The target is a bacterial protein containing a peptide chain release factor domain, and the sequence used here may be just one domain of it.

Target sequence: MLEKLAHMERKYLELRDQMMDPDIISDNKRSIQISKDLSGLQTIYDLYQQYKQAHQLKKEAQEMIDTEKDFEMVDMAKEQLKESEARIQDLESKIKVALLPKDPNDEKNIYLEIRPAAGGNEAGLFAAELLRMYLGYAAKK

The binder is a nanobody, with this starting sequence: DVQLVESGGGLVQPGGSLRLSCAASESSIELYNLAWYRQGPGEQRELVAVIWADGKAAYADSVKGRFTISRDNAKNMVYLLMSNLRPEDTAVYYCNRLFAGPWGQGTQVTVSS

Modelled complex:
Amino acid sequence: MLEKLAHMERKYLELRDQMMDPDIISDNKRSIQISKDLSGLQTIYDLYQQYKQAHQLKKEAQEMIDTEKDFEMVDMAKEQLKESEARIQDLESKIKVALLPKDPNDEKNIYLEIRPAAGGNEAGLFAAELLRMYLGYAAKK
Amino acid sequence: DVQLVESGGGLVQPGGSLRLSCAASESSIELYNLAWYRQGPGEQRELVAVIWADGKAAYADSVKGRFTISRDNAKNMVYLLMSNLRPEDTAVYYCNRLFAGPWGQGTQVTVSS
């Protein structure tokens, strides 16, 4: 999952950078296509930013629990840890939905990238699960 | 990539009050846990107060009831309102993301007659 999301983030940032290029801005066909591609990636980009921040907040809560001795500091950190774990679960569910195809009739133009995870097995499993769901959904249509 | 700069320190009498400010640039603070730390003469840096991204706050026992941390996400600011100050509150105060480094220059607070 993380490797796939990082790849989609890089693609989003590359497309955004292209929209800052004067030669691309002056080319209506290219700029329209890049804007459409950015719009198609916007939801997953925003969810991935929130996902990374939720993991960072979880890490900070855990570090406070592990290193601080003040009871009220640690007690608050335990509350923050619980809330960040719930937020992460919610974001994972939303990311799974955002990665599903929107319309099975558009499946001809859908590109799913599946690659073996090199040290990130979770990303590979997530991508394989999405492909399996997509192919099953398309087969029912 | 948030950059944080402390200000508002100074000399104050025991029992006095002072408001420290922390101005952020480069990025919004909205998504971060933010904290004030302090380092007294010859002492290690210690966590004083934390304000979590959801706005909840927690304090070290030494300042509880006297200090208030707050955040203004629209102005990209973090504050520490210090009241009923004591000589032992004398320190350089630092604002940062929780558990982050590196540290800025801080702002000096001196509580003395």

The site is a mostly helical stretch of the target where methionines (M64, M73, M76) lie among acidic residues (E60, E63, E68, D70, E72, E79, E83). Numbering is sequential along each chain, with no antibody scheme. All structures and effects on binding here come from prediction, not from laboratory tests. Each variant makes replacements in the template, the best design so far.

## Variant 1: positions 54 and 99

We begin with D54→F in CDR2 and F99→Y in CDR3. D54 hydrogen-bonds to target Q80 but sits near the like-charged E83, while F99 rests on target E60, E63 and M64.

Following these replacements, the target is predicted to be bound better, and this becomes the template. F54 lies against target L57, Q80, E83, S84 and R87, and Y99 keeps the old ring's partners. Relief of repulsion or the added hydroxyl could be responsible.

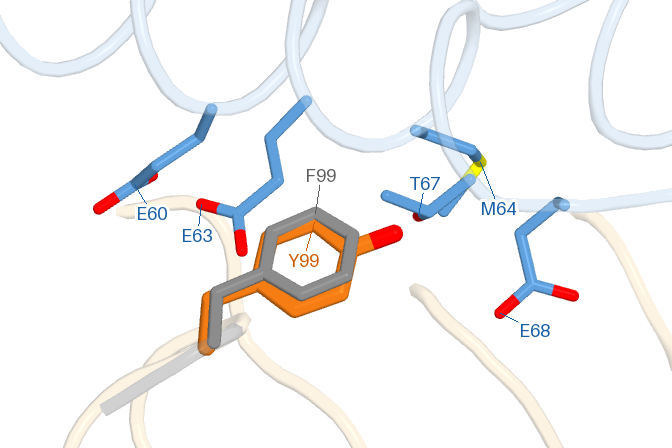
F99→Y beside target E60, E63 and M64, with the old side chain gray, the new one orange and target residues blue. Each close-up shows one of several predicted models, with close polar atoms joined by dashes; the description keeps to bonds found in a majority of the models.

## Variant 2: positions 52, 59 and 101

Next come W52→S, Y59→R and G101→R. W52 covers target A61, M64, M76, A77 and Q80. Y59 grazes target D70 and M73, and G101 has no steady partner.

My guess, from the modelling, is that binding is about unchanged, so the template stays. S52 only brushes target M76 and Q80, R59 gains a salt bridge and backbone hydrogen bond with target E72, and R101 finds no lasting contact. New polar contacts may offset the lost ring.

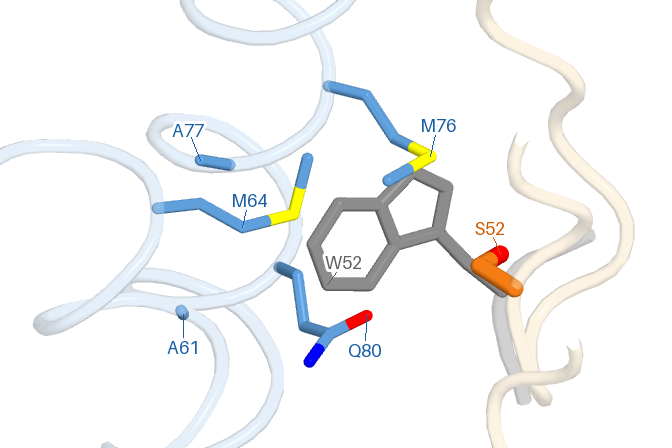
W52→S with target M64, M76 and Q80.

## Variant 3: positions 56 and 99

Here we make K56→S and Y99→W. K56 leans on target M76 and forms a salt bridge with E79, while Y99 lies over target E60, E63 and M64.

With these replacements, predicted affinity decreases. S56 still touches target M76 but loses E79. W99 keeps its neighbors and adds a hydrogen bond to the target's E60 backbone. The missing salt bridge is a plausible cause, though the larger ring may contribute.

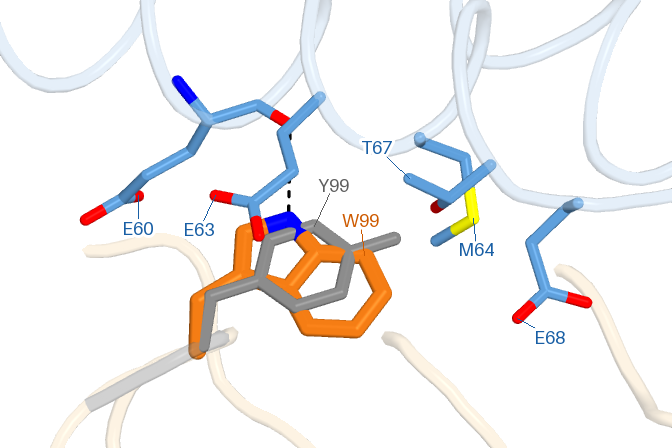
Y99→W with target E60, E63 and M64.

## Variant 4: positions 52, 54 and 59

This variant combines W52→S, F54→D and Y59→R. W52 covers the target patch around M64 and M76, F54 touches the one around L57 and Q80, and Y59 skims target D70 and M73.

The predicted outcome is a gain of affinity, and all three replacements enter the template. R59 again pairs with target E72, and binder N33 hydrogen-bonds to target Q80. S52 makes little contact, and D54 is back near target E83. Evidently F54 is dispensable here, but the contacts do not explain why this fares better than variant 2.

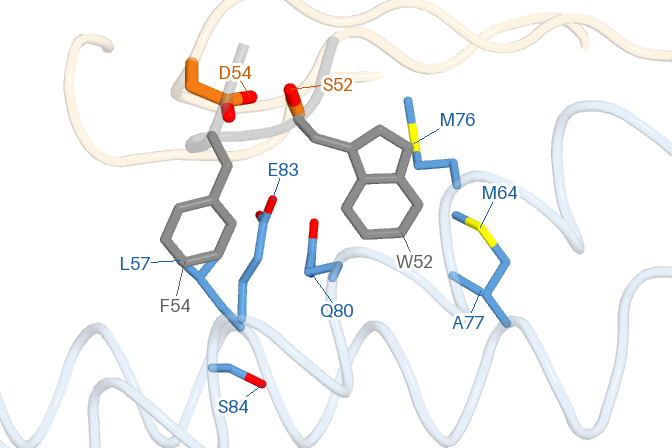
W52→S and F54→D with target L57, M76, Q80 and E83.

## Variant 5: positions 30, 52 and 53

Now consider E30→S, S52→Y and A53→V. E30 has no steady partner, S52 brushes target M76 and Q80, and A53 hardly reaches target Q53.

These replacements are expected to improve binding, and they give us a new template. Y52 settles against target M76 and Q80, V53 meets target L57, and binder D54 regains its hydrogen bond to Q80. The larger side chains probably fill vacant space. S30 makes no steady contact, but removing a negative charge may suit this acidic site.

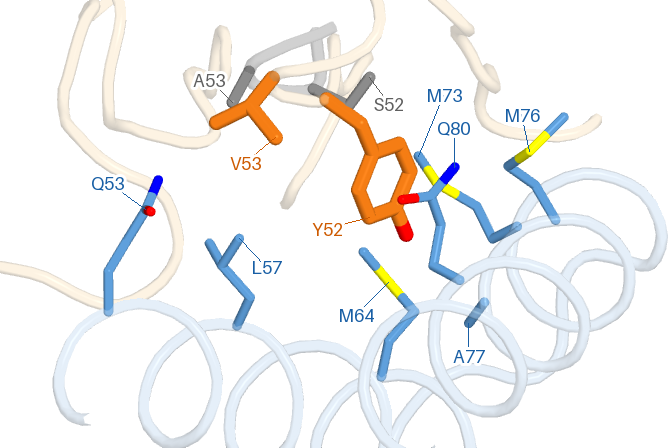
S52→Y and A53→V with target L57, M76 and Q80.

## Variant 6: positions 33, 54 and 57

The replacements are N33→K, D54→W and A57→Y. N33 and D54 hydrogen-bond to target E60 and Q80 respectively, and A57 lightly touches target E72 and M76.

Following these changes, the target is predicted to be bound far worse. No reliable pose emerges, so new contacts cannot be read. All three side chains grow, which may crowd the interface and disrupt its hydrogen bonds.

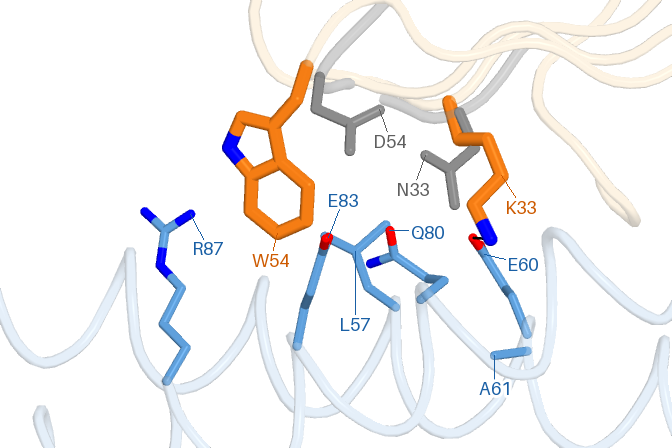
D54→W and N33→K with target E60, Q80 and E83.

## Variant 7: positions 52, 98 and 99

We try Y52→S, L98→F and Y99→F. Y52 rests on target M76 and Q80, and L98 on target E60 and M64. Y99, alongside, now hydrogen-bonds to the target's M64 backbone.

My reading of the prediction is that binding weakens greatly, and the nanobody's placement is uncertain. S52 and F99 have each appeared in earlier templates, so suspicion falls on F98 or on the combination.

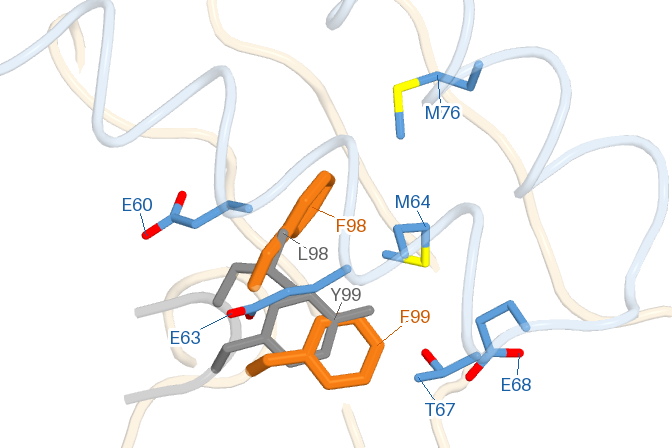
Y99→F and L98→F with target E60, E63 and M64.

## Variant 8: positions 31, 57 and 59

Take L31→M, A57→V and R59→I. L31 contacts target Q53 and bonds to it through the backbone, A57 grazes target E72 and M76, and R59 pairs with E72.

In this case, computed affinity falls. M31 and V57 behave like their predecessors, but I59 only skims target D70, E72 and M73. Losing the arginine's polar contacts is the likely cost, even though binder K64 takes up a salt bridge with E72.

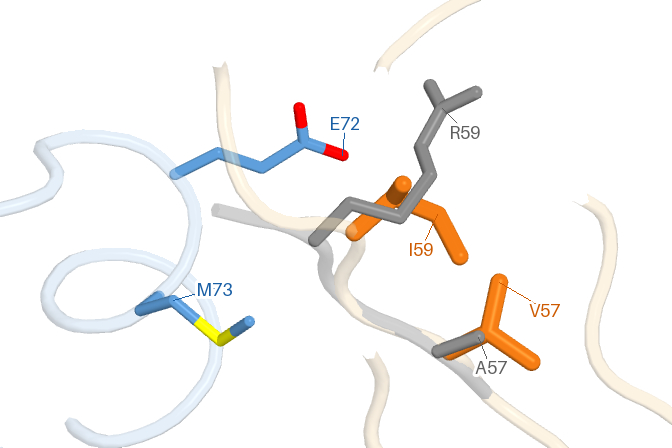
R59→I and A57→V with target E72 and M73.

## Variant 9: positions 52, 58 and 99

Next are Y52→W, A58→V and Y99→F. Y52 touches target M76 and Q80, A58 nestles against target E72, M73 and M76, and Y99 bonds to the target's M64 backbone.

The predicted outcome is a loss of affinity. W52 covers more surface, but V58 loses target M76, F99 lacks the hydroxyl for its bond, and binder R59 lets go of target E72. Extra nonpolar contact apparently fails to repay these losses.

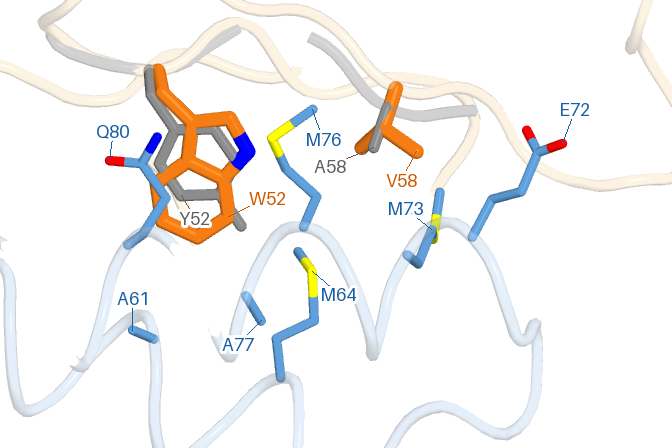
Y52→W and A58→V with target M64, E72, M73 and M76.

## Variant 10: positions 52, 98 and 99

This variant carries Y52→F, L98→I and Y99→D. Y52 lies on target M76 and Q80, while L98 and Y99 share target E60 and M64.

The set is expected to weaken binding severely, and it yields no trustworthy pose. D99 would trade a ring for a negative charge near target E60 and E63, a plausible source of repulsion.

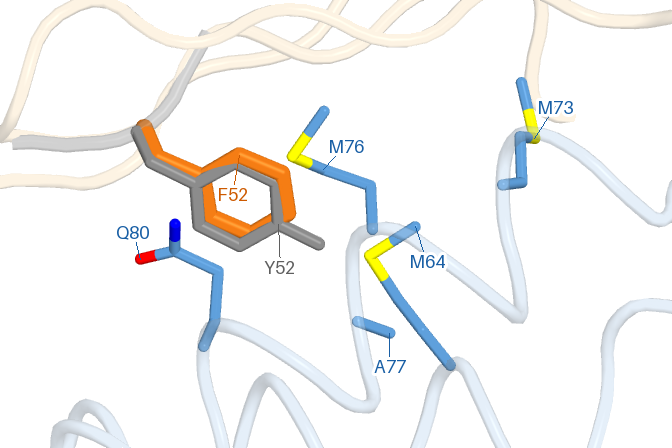
Y52→F with target M64, M76 and Q80.

## Variant 11: positions 52, 53 and 99

We pair Y52→W and Y99→F with V53→P. The tyrosines sit by target M76 and M64 respectively, and V53 touches target L57.

After these replacements, the target is predicted to be bound far less well. W52 hydrogen-bonds to target Q80 while binder D54 stops doing so. P53 still meets target L57, and F99 loses the backbone bond. Variant 9 shares both aromatic replacements and suffers less, so proline may be straining CDR2.

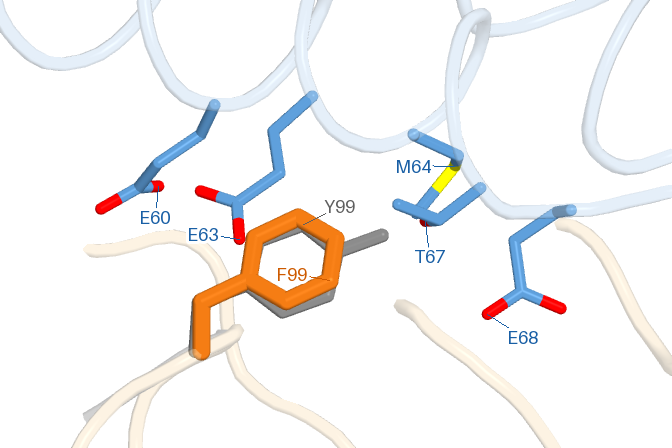
Y99→F with target E60, E63 and M64.

## Variant 12: positions 31, 54 and 98

Now we make L31→K, D54→N and L98→I. L31 lies against target Q53, D54 bonds to target Q80, and L98 touches target E60 and M64.

Going by the model, my guess is that binding weakens. K31 keeps only the backbone bond to target Q53, N54 bonds to target Q80 and E83, and I98 retains leucine's partners. Binder Y99 loses its bond to target M64, perhaps because the differently branched isoleucine shifts CDR3.

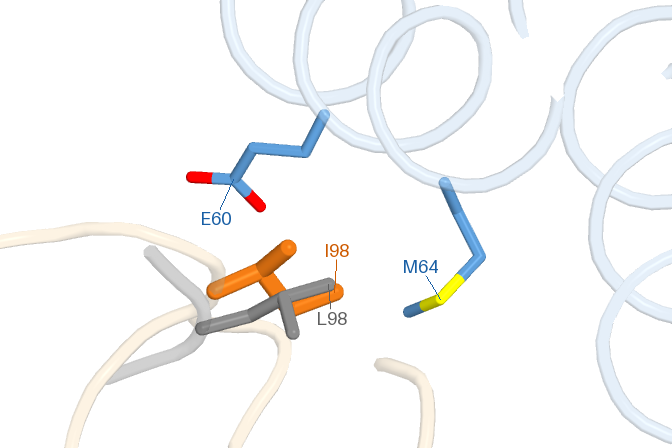
L98→I with target E60 and M64.

## Variant 13: positions 31, 53 and 99

Consider L31→N, V53→L and Y99→L. The old residues contact target Q53, L57 and the E60/E63/M64 patch, respectively.

With this combination, predicted affinity drops sharply, and no dependable pose is found. Leucine offers neither tyrosine's flat ring nor its hydroxyl, which may matter, though the other replacements could share the blame.

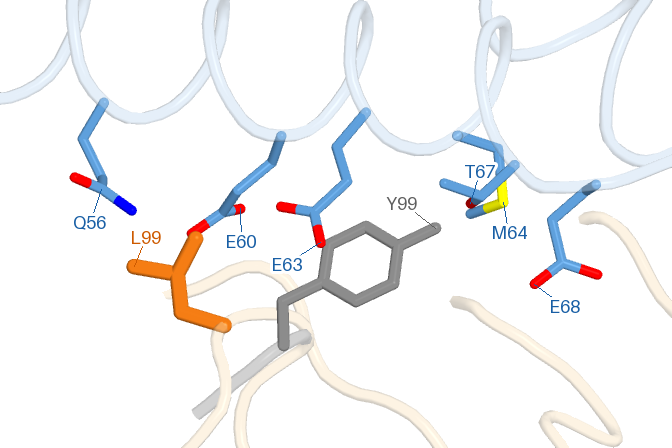
Y99→L with target E60, E63 and M64, the variant overlaid on the template's pose.

## Variant 14: positions 50, 52 and 54

Here CDR2 receives V50→R, Y52→F and D54→Q. V50 touches target M64, Y52 rests on target M76 and Q80, and D54 bonds to Q80.

The predicted outcome is a large loss of affinity, with the complex poorly defined. One possible reason is that arginine puts a long, charged side chain where valine meets a nonpolar methionine.

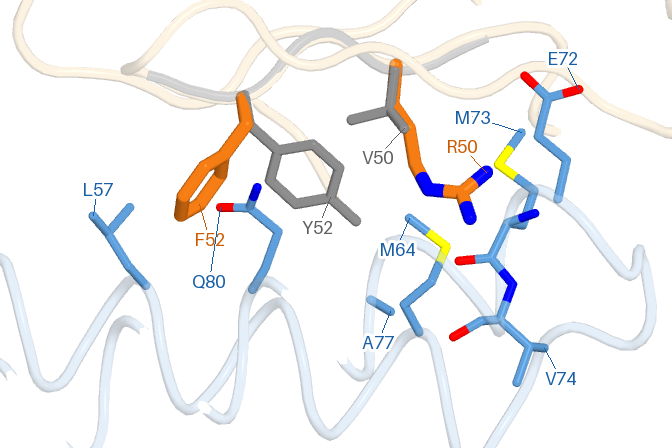
Y52→F and V50→R with target M64, M73 and Q80, the variant overlaid on the template's pose.

## Variant 15: positions 52 and 59

The replacements are Y52→P and R59→S. Y52 contacts target M76 and Q80, and R59 holds target E72 by a salt bridge and a backbone hydrogen bond.

This pair is expected to weaken binding. P52 keeps the tyrosine's partners, and S59 still hydrogen-bonds to target E72 but cannot form a salt bridge. Binder Y99 trades its bond to target M64 for one to E68. As in variant 8, the lost charge is a reasonable suspect, though proline may also disturb the loop.

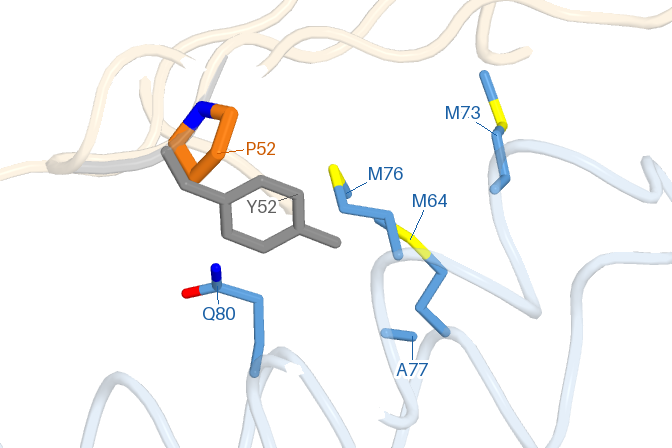
Y52→P with target M76 and Q80.

## Variant 16: positions 56, 57 and 98

We make K56→L, A57→V and L98→F. K56 engages target M76 and E79, A57 brushes target E72 and M76, and L98 sits on target E60 and M64.

Following these replacements, the target is predicted to be bound much worse. The nanobody adopts a different pose, with L56 against target M20, V57 grazing it, and F98 beside target S35, L38 and S39. A lost salt bridge and extra bulk at 98 may together disfavor the original site.

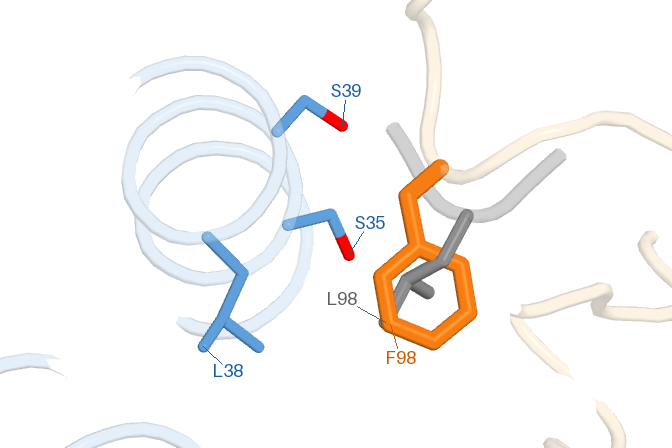
L98→F with target S35, L38 and S39, the template overlaid on the variant's pose.

## What the target wants

The best design is variant 5, whose sequence is: DVQLVESGGGLVQPGGSLRLSCAASESSISLYNLAWYRQGPGEQRELVAVIYVDGKAARADSVKGRFTISRDNAKNMVYLLMSNLRPEDTAVYYCNRLYAGPWGQGTQVTVSS

It differs from the start by E30→S, W52→Y, A53→V, Y59→R and F99→Y. Its interface is modelled with confidence, and it is predicted to bind far better than the starting design.

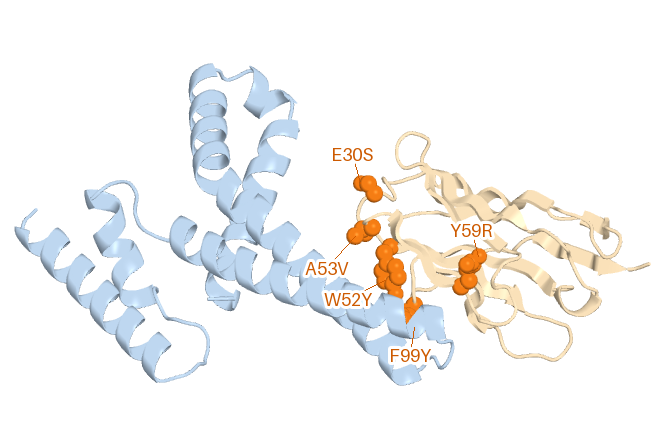
The whole final complex, with the target pale blue, the binder pale orange and side chains that differ from the start as orange spheres.

Because replacements always come in groups, preferences at single positions are inferences. The predictions favor nonpolar cover for the target's methionines, supplied by binder L47, V50, A58 and L98, with V53 on target L57 and L31 on target Q53. Position 52 accepts several sizes, with tyrosine in the best combination. At 99 they favor tyrosine, whose ring lies on target E60, E63 and M64 while it bonds to the M64 backbone.

Around this core, they favor positive side chains at 56 and 59, facing target E79 and E72, and compact hydrogen-bonding ones at 33 and 54, facing target E60 and Q80. They disfavor combinations that remove those positive charges, replace L98 or Y99, put arginine at 50, or introduce proline at 52 or 53.